Design review of a nanobody against R-phycoerythrin subunit beta

The surface this nanobody covered on R-phycoerythrin subunit beta (cpeB) was mostly helical, with an adjoining loop, and mixed nonpolar side chains with polar and charged ones. All structures and binding outcomes here were computed rather than measured.

Target sequence: MTVSKSNQILSNDRDLENISNKNIEDIKEFINTANSRLDAIDSITNNSHAIAADAVTAMICENQDSVNTKISLDTTNKMSVCLRDGEIILRIVSYLLISDDESVLSKNCLKDLKNTYLALGVPLKNAIRVFELMRDATISDLKSTVNSMKGEKEFLSDLISNTEFQFERIINLLR

Starting nanobody sequence: QLQLVESGGGLVQPGGSLRLSCEASGFTFSSYTMGWYRQAPGKQRELVAFISTGGSTNYADSVKGRFTISRDNAKNTVYLQMNSLRPEDTAIYYCATYTWEGYRLFDYWGKGTPVTVSS

In silico complex, binder last:
């Protein structure tokens, strides 16, 4: 993530001689906060199947005919694609939350998603709704994980905002 | 094996309230989108409300503002608080879920709990 602070401290022998207890304590607090942030993000990856599967199920339930409670095999097959892609998207979001790397490759990996869904017969509005539900569930997971932690939690607001931003970018690819 | 057990049904006067409960058991993970469905005599089963594990909710138009779905993940239980009950709410109420096992979707249903709204 960010290594520049530790590099600044260790870049010069005279700097090593002048390292104060305050600088060491600042590095410790930075590392502890970074570890807590990484633990929160790791929960998304660990729960990715559950988050994606639940989002697909919720979308299906939202679109149920009020008098027909059976789910067709065609719907199941089409939405299973959304489930698998949802798991991949959650891994990508987790990577983007950990890294400053906004590589064009990540955008290019998702660039053809709309055309792929059109070719497979996945309704775009349904896929968008799944990703919206995944965003909401991801934010809920982050809140739950961070609120159970001891120590500084100021990173939560930034983490939520970044999660919303990354999901909005992905959803816009289907619009 | 996943089992769903409803409780809390009964006879109530119009304008009254009931709280239905659905306890899920026999599965290894704690998260399912859960729904309440109802079937009145001579009618097809219809969706009443559902709640995702993340807390996202949806309601049929006929019950919005009167019914509230909630869940307690620690108890694996979903609740339907039914207020301002009307005779047309009379039905057998079912708890149900759709779950993914791999990439195949399965549905599981409870046996139902009857609710009668009459004077």
């Amino acid at each position: 993530m960010t290594v520049s602070k530790s590099n600044q401290i260790l870049s010069n022998d005279r700097d090593l001689e002048n390292i104060s207890n305050k600088n060491i304590e600042d590095i410790k607090e930075f590392i502890n906060t970074a570890n807590s942030r990484l633990d929160a993000i790791d929960s998304i990856t660990n729960n990715s199947h559950a988050i994606a599967a639940d989002a697909v199920t919720a979308m299906i339930c939202e679109n149920q005919d009020s008098v027909n409670t059976k789910i067709s095999l065609d719907t199941t097959n089409k939405m299973s694609v959304c489930l698998r892609d949802g798991e991949i998207i959650l891994r990508i979001v987790s990577y983007l939350l950990i890294s400053d790397d906004e590589s064009v490759l990540s955008k290019n990996c998702l660039k053809d998603l709309k055309n792929t869904y059109l070719a497979l017969g996945v309704p775009l509005k349904n896929a968008i709704r799944v990703f919206e539900l995944m965003r909401d569930a991801t934010i809920s997971d982050l809140k739950s994980t961070v609120n159970s932690m001891k120590g500084e939690k100021e990173f939560l607001s930034d983490l939520i905002s970044n999660t919303e931003f990354q999901f909005e970018r992905i959803i816009n690819l289907l619009r | 094996q996943l089992q769903l057990v409803e409780s809390g049904g009964g006879l109530v006067q119009p304008g009254g309230s009931l709280r239905l409960s659905c306890e899920a058991s026999g599965f290894t993970f704690s998260s399912y989108t859960m729904g309440w469905y109802r079937q009145a005599p001579g009618k097809q089963r219809e969706l009443v409300a559902f709640i995702s594990t993340g807390g996202s909710t949806n309601y049929a138009d006929s019950v919005k503002g009167r019914f509230t779905i909630s869940r307690d993940n620690a108890k694996n239980t979903v609740y339907l608080q039914m207020n301002s009950l009307r005779p047309e709410d009379t039905a057998i109420y079912y708890c149900a879920t759709y779950t993914w096992e791999g990439y195949r979707l399965f549905d599981y249903w409870g046996k139902g709990t009857p609710v009668t709204v009459s004077s």

Numbering runs sequentially along each chain, not by an antibody scheme. In the starting model, the binder's Thr33 in CDR1 and Thr53 in CDR2 hydrogen-bonded to target Asp54. In CDR3, Trp100 lay among helical target residues including Ala53, Val56 and Leu83, while Tyr98 joined framework Tyr37 at the target loop.

Carrying T33S in CDR1 and R104T in CDR3, the binder was predicted to attach far less firmly than the start. Thr33 had rested against target Thr57 as well as bonding to Asp54, whereas Arg104 had no lasting target contact. The variant could not be placed reliably. Serine keeps threonine's hydroxyl but lacks its methyl, so lost packing was a plausible, unproven cause.

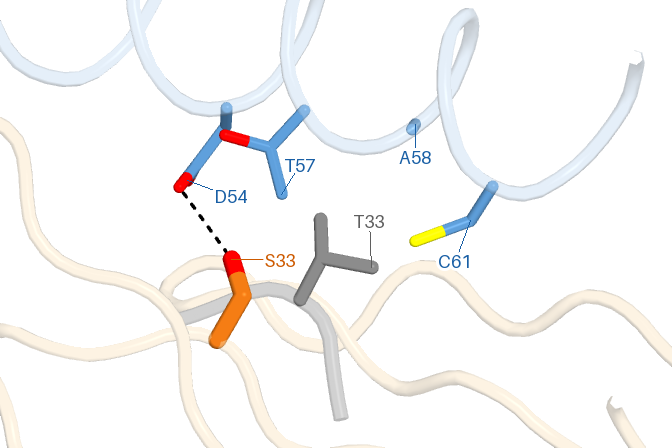
T33S is shown near target Asp54, Thr57, Ala58 and Cys61, with the old side chain gray, the new one orange and target residues blue. Each close-up shows one of several predicted models, with close polar atoms joined by dashes; some don't hold up in repeat predictions, and the text doesn't count them.

Predicted affinity for the S52T and R104T variant stayed about the same as the start. Binder position 52, in CDR2, only grazed target Asp54 and Ala58 with either side chain, and position 104 remained unengaged. R104T thus appeared tolerable, pointing to T33S as the likelier cause of the earlier loss.

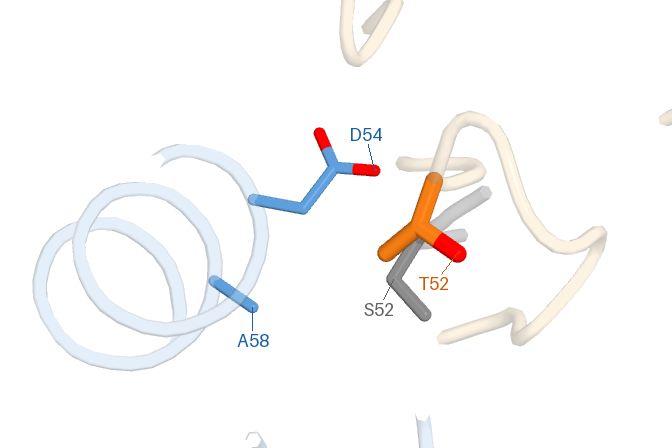
S52T is shown beside target Asp54 and Ala58.

What R104T and D107Q, both in CDR3, did to modelled binding was weaken it. Binder Asp107 had no regular partner on the target, while Gln107 brushed Thr69. Binder Tyr98 lost its hydrogen bond to the backbone of that threonine and settled against target Thr57, suggesting an indirect effect on how CDR3 sat.

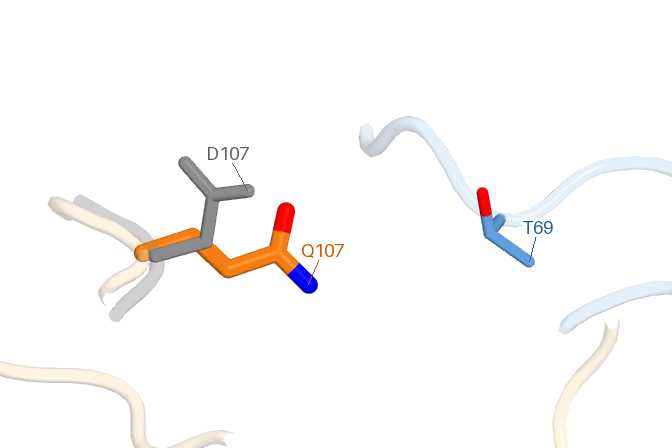
D107Q is shown beside target Thr69.

T99I with R104T left the nanobody a slightly weaker predicted binder. Neither CDR3 position engaged the target consistently before or after, so the contacts did not explain the dip. The start remained the best design so far.

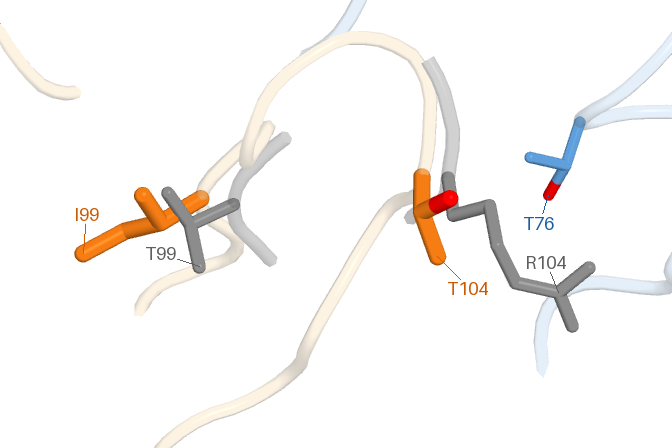
T99I and R104T are shown with target Thr76.

With T33H and W100N, the binder was expected to hold the target far less firmly, and no dependable pose emerged. Binder Trp100 had hydrogen-bonded to target Thr57 and covered Ala53, Val56, Thr76, Met79, Ser80 and Leu83, a patch too broad for a small, polar asparagine. Histidine may also have fitted poorly where Thr33 had met target Asp54 and Thr57. Either change could have been responsible.

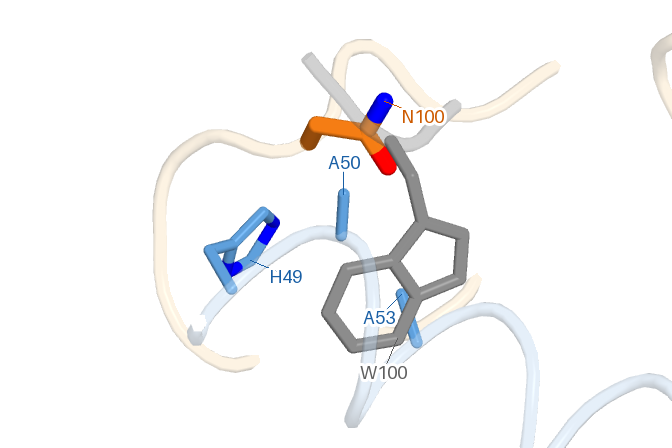
W100N is shown near target His49, Ala50 and Ala53, with the old binder laid onto the new pose.

Computed affinity for the Y32H and R104T variant went up, and both changes were carried forward. His32 in CDR1 only skimmed target Asp54, as tyrosine had, and Thr104 found no lasting partner. Elsewhere, binder Trp100 gained a hydrogen bond to the backbone of target Ala53, and binder Tyr98 exchanged its bond to target Thr69 for packing against Thr57. That exchange had also accompanied a weaker design, making the tryptophan's new bond the more plausible, though indirect, explanation.

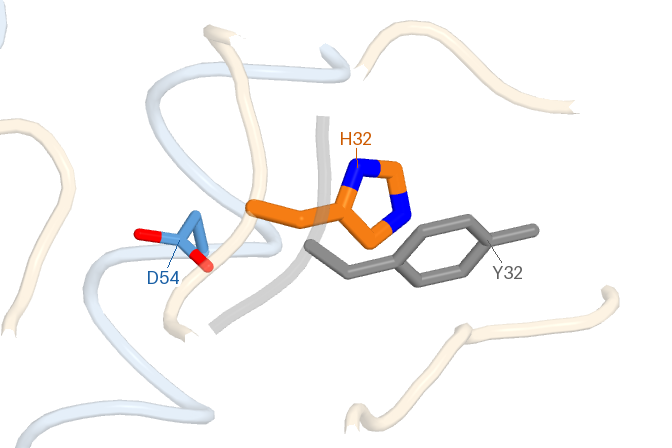
Y32H is shown beside target Asp54.

The effect of H32Y and S56L was to leave predicted binding about level with the best design so far. Leu56 in CDR2, like serine, made only glancing contact with target Glu62, Arg129 and Leu133, and had no polar group to offer the charged pair. Binder position 32 still skimmed target Asp54, and Trp100 lost its bond to target Ala53. Either His32 and that bond mattered little, or leucine offset their loss. Neither change was kept.

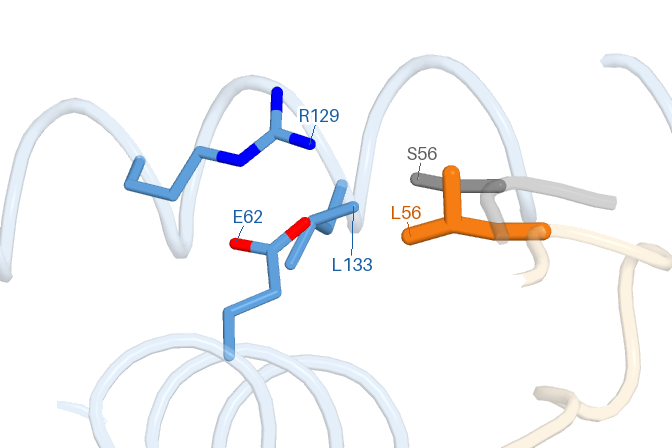
S56L is shown near target Glu62, Arg129 and Leu133.

H32Y and G35A, both in CDR1, made the nanobody a far weaker binder in the prediction. Position 32 lost its faint touch on target Asp54, and position 35 had no persistent contact as glycine or alanine. Nearby, binder Thr33 lost its backbone hydrogen bond to Asp54, and binder Tyr37 lost its bond to target Gln64 and its packing against Thr69. The pair may have unsettled these neighbors.

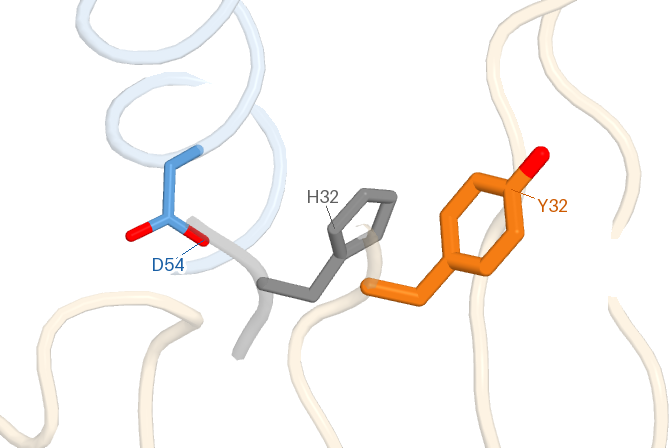
H32Y is shown beside target Asp54.

Carrying H32Y and S52V, the binder was predicted to attach less firmly. Ser52 had grazed target Ala58, and valine grazed both Ala58 and Asp54, while binder position 32 stayed marginal. Binder Thr33 lost its backbone bond to Asp54, binder Thr53 stopped packing there, and framework Leu47 lost a backbone bond to target Ser66. These losses apparently outweighed the packing gained at target Thr57 and Met79.

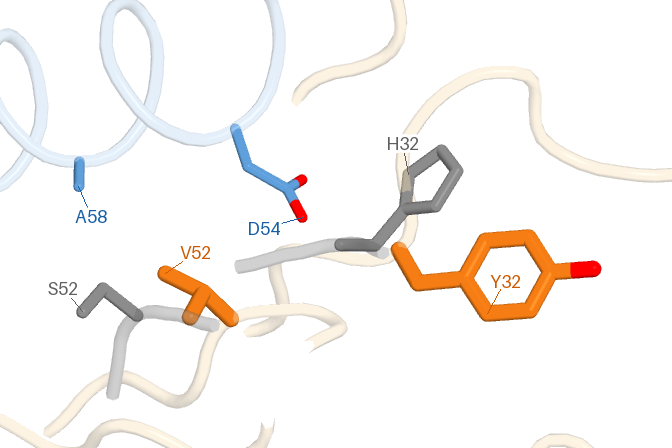
S52V and H32Y are shown near target Asp54 and Ala58.

Predicted affinity for the S52V and G54R variant rose, and it became the best design so far. Gly54 in CDR2 had merely skirted target Asp136, Ala137 and Ser140. Arg54 lay along target Asn47, Ala50 and Ile51, formed a salt bridge with Asp141 and made a backbone hydrogen bond to target Asp54. Binder Val52 now also pressed against Asp54, although Thr33 lost its hydrogen bonds there. Arginine's long nonpolar stem and positive tip seemed well matched to a helical face bordered by an acid, but its share of the gain was not isolated.

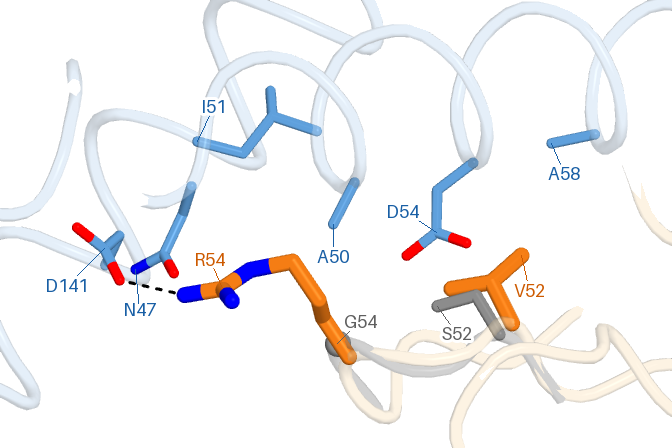
G54R and S52V are shown with target Asn47, Ala50, Ile51, Asp54, Ala58 and Asp141, the old binder laid onto the new pose.

What V52H alone did to computed binding was weaken it. Histidine kept valine's packing against target Asp54 and added a hydrogen bond, and binder Thr33 regained one too. However, binder Thr53 lost its backbone bond to Asp54, while binder Thr33 and Phe50 came away from target Thr57 and Ala58, respectively. The larger ring probably cost its neighbors more than the new bonds returned.

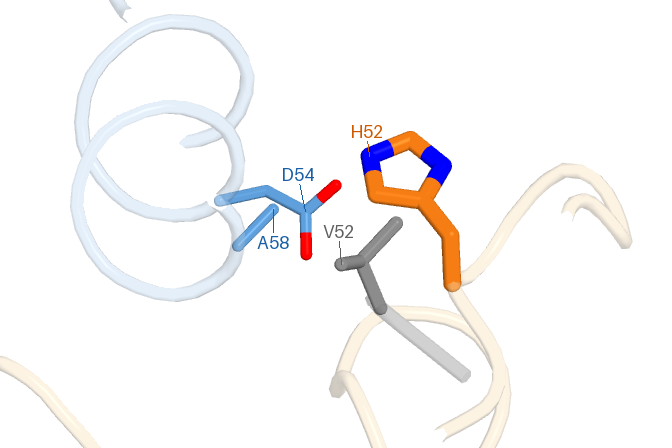
V52H is shown beside target Asp54 and Ala58.

F27S and V52T left the nanobody about as good a binder by prediction, and were not retained. Position 27 in CDR1 had no stable target contact in either form. Thr52 rested against target Asp54 as the similarly shaped valine had, suggesting that size mattered more here than polarity. New hydrogen bonds from framework Gln44 and Arg45 to target Ser66 brought no evident net benefit.

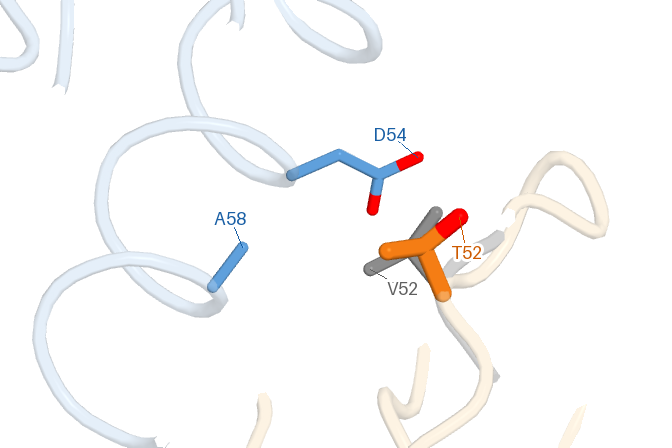
V52T is shown beside target Asp54 and Ala58.

With H32Y, V52I and R54G, the binder was modelled as attaching less firmly. Removing Arg54 erased its salt bridge to target Asp141, its backbone bond to Asp54 and its packing along Asn47, Ala50 and Ile51. The pose shifted, with binder position 52 moving from target Asp54 to Ala58 and binder Tyr32 just reaching Asp54. This fitted an important role for the arginine, although the other changes may have contributed.

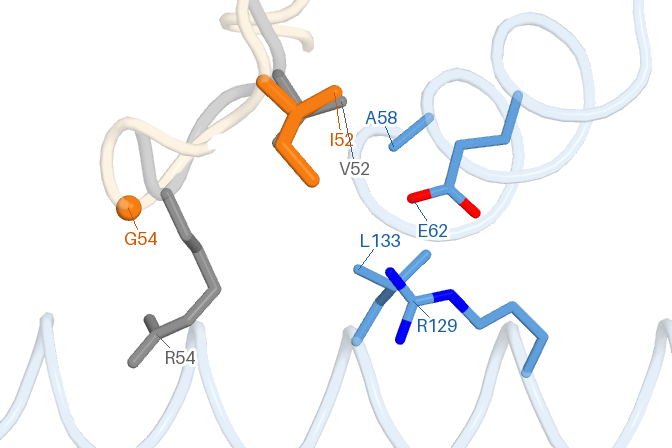
R54G and V52I are shown with target Ala58, Glu62, Arg129 and Leu133, the old binder laid onto the new pose.

Expected affinity for the G35A and S56Y variant went up, and both changes were kept. Binder Ser56 had held no steady contact, but Tyr56 lay against target Ala58 and Leu133 and hydrogen-bonded to Glu62 and Arg129. A ring tipped with a hydroxyl could serve both halves of this mixed patch, as leucine could not. Ala35 stayed unengaged, while framework Tyr37, Arg45 and Leu47 gained packing against target Gln64, Thr69 and Cys61, respectively. Tyrosine was the likelier source of the gain, but the changes were not separated, and G35A was evidently acceptable in this setting.

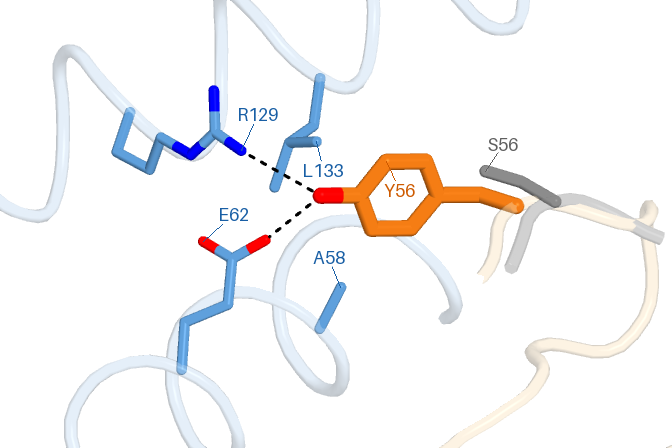
S56Y is shown near target Ala58, Glu62, Arg129 and Leu133.

The effect of T53Y on predicted binding was to weaken it. Tyrosine kept the backbone hydrogen bond to target Asp54 but lost threonine's side-chain bond and packing there. Neighboring binder Arg54 also lost its packing against target Asn47 and Ala50. The ring probably held its hydroxyl too far out for Asp54, and packing gained elsewhere did not compensate.

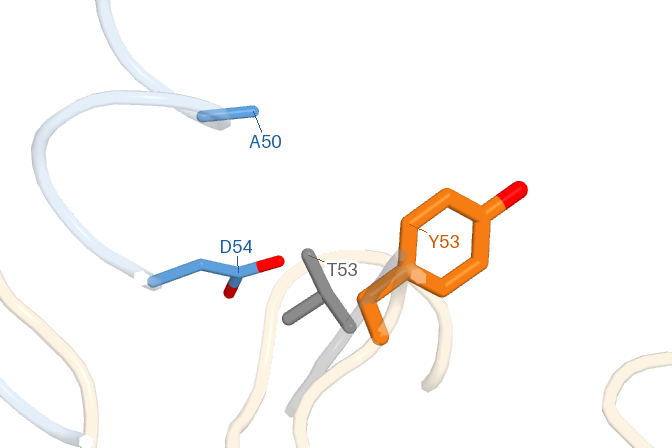
T53Y is shown beside target Ala50 and Asp54.

The best design overall carried Y32H, G35A, S52V, G54R, S56Y and R104T. It was predicted to bind far better than the start, and its interface was modelled with confidence.

Final nanobody sequence: QLQLVESGGGLVQPGGSLRLSCEASGFTFSSHTMAWYRQAPGKQRELVAFIVTRGYTNYADSVKGRFTISRDNAKNTVYLQMNSLRPEDTAIYYCATYTWEGYTLFDYWGKGTPVTVSS

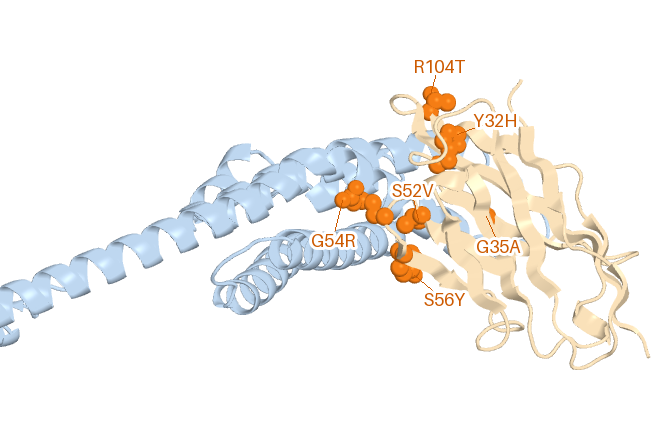
The whole final complex is shown with the target pale blue, the binder pale orange and the side chains that differ from the start as orange spheres.

The predictions favored a binder with CDR2 fitted closely around target Asp54: a compact valine or threonine at 52, threonine at 53, arginine at 54 reaching target Asp141, and tyrosine at 56 bridging target Glu62 and Arg129. They also favored keeping binder Thr33 against target Thr57 and the broad ring of Trp100 on the helical patch, though each was only replaced alongside another change. The binder's aromatic Tyr37, Phe50, Tyr98 and Tyr103 carried much of the remaining interface and were never varied. The individual worth of His32, Ala35 and Thr104 remained unresolved.

The predictions disfavored histidine at binder position 52, tyrosine at 53, and the combinations that removed Arg54 or replaced Asp107 or, more mildly, Thr99. On this surface, they favored long side chains at binder positions 54 and 56, which could reach unused patches, and short branched ones at 33, 52 and 53, close against the helix.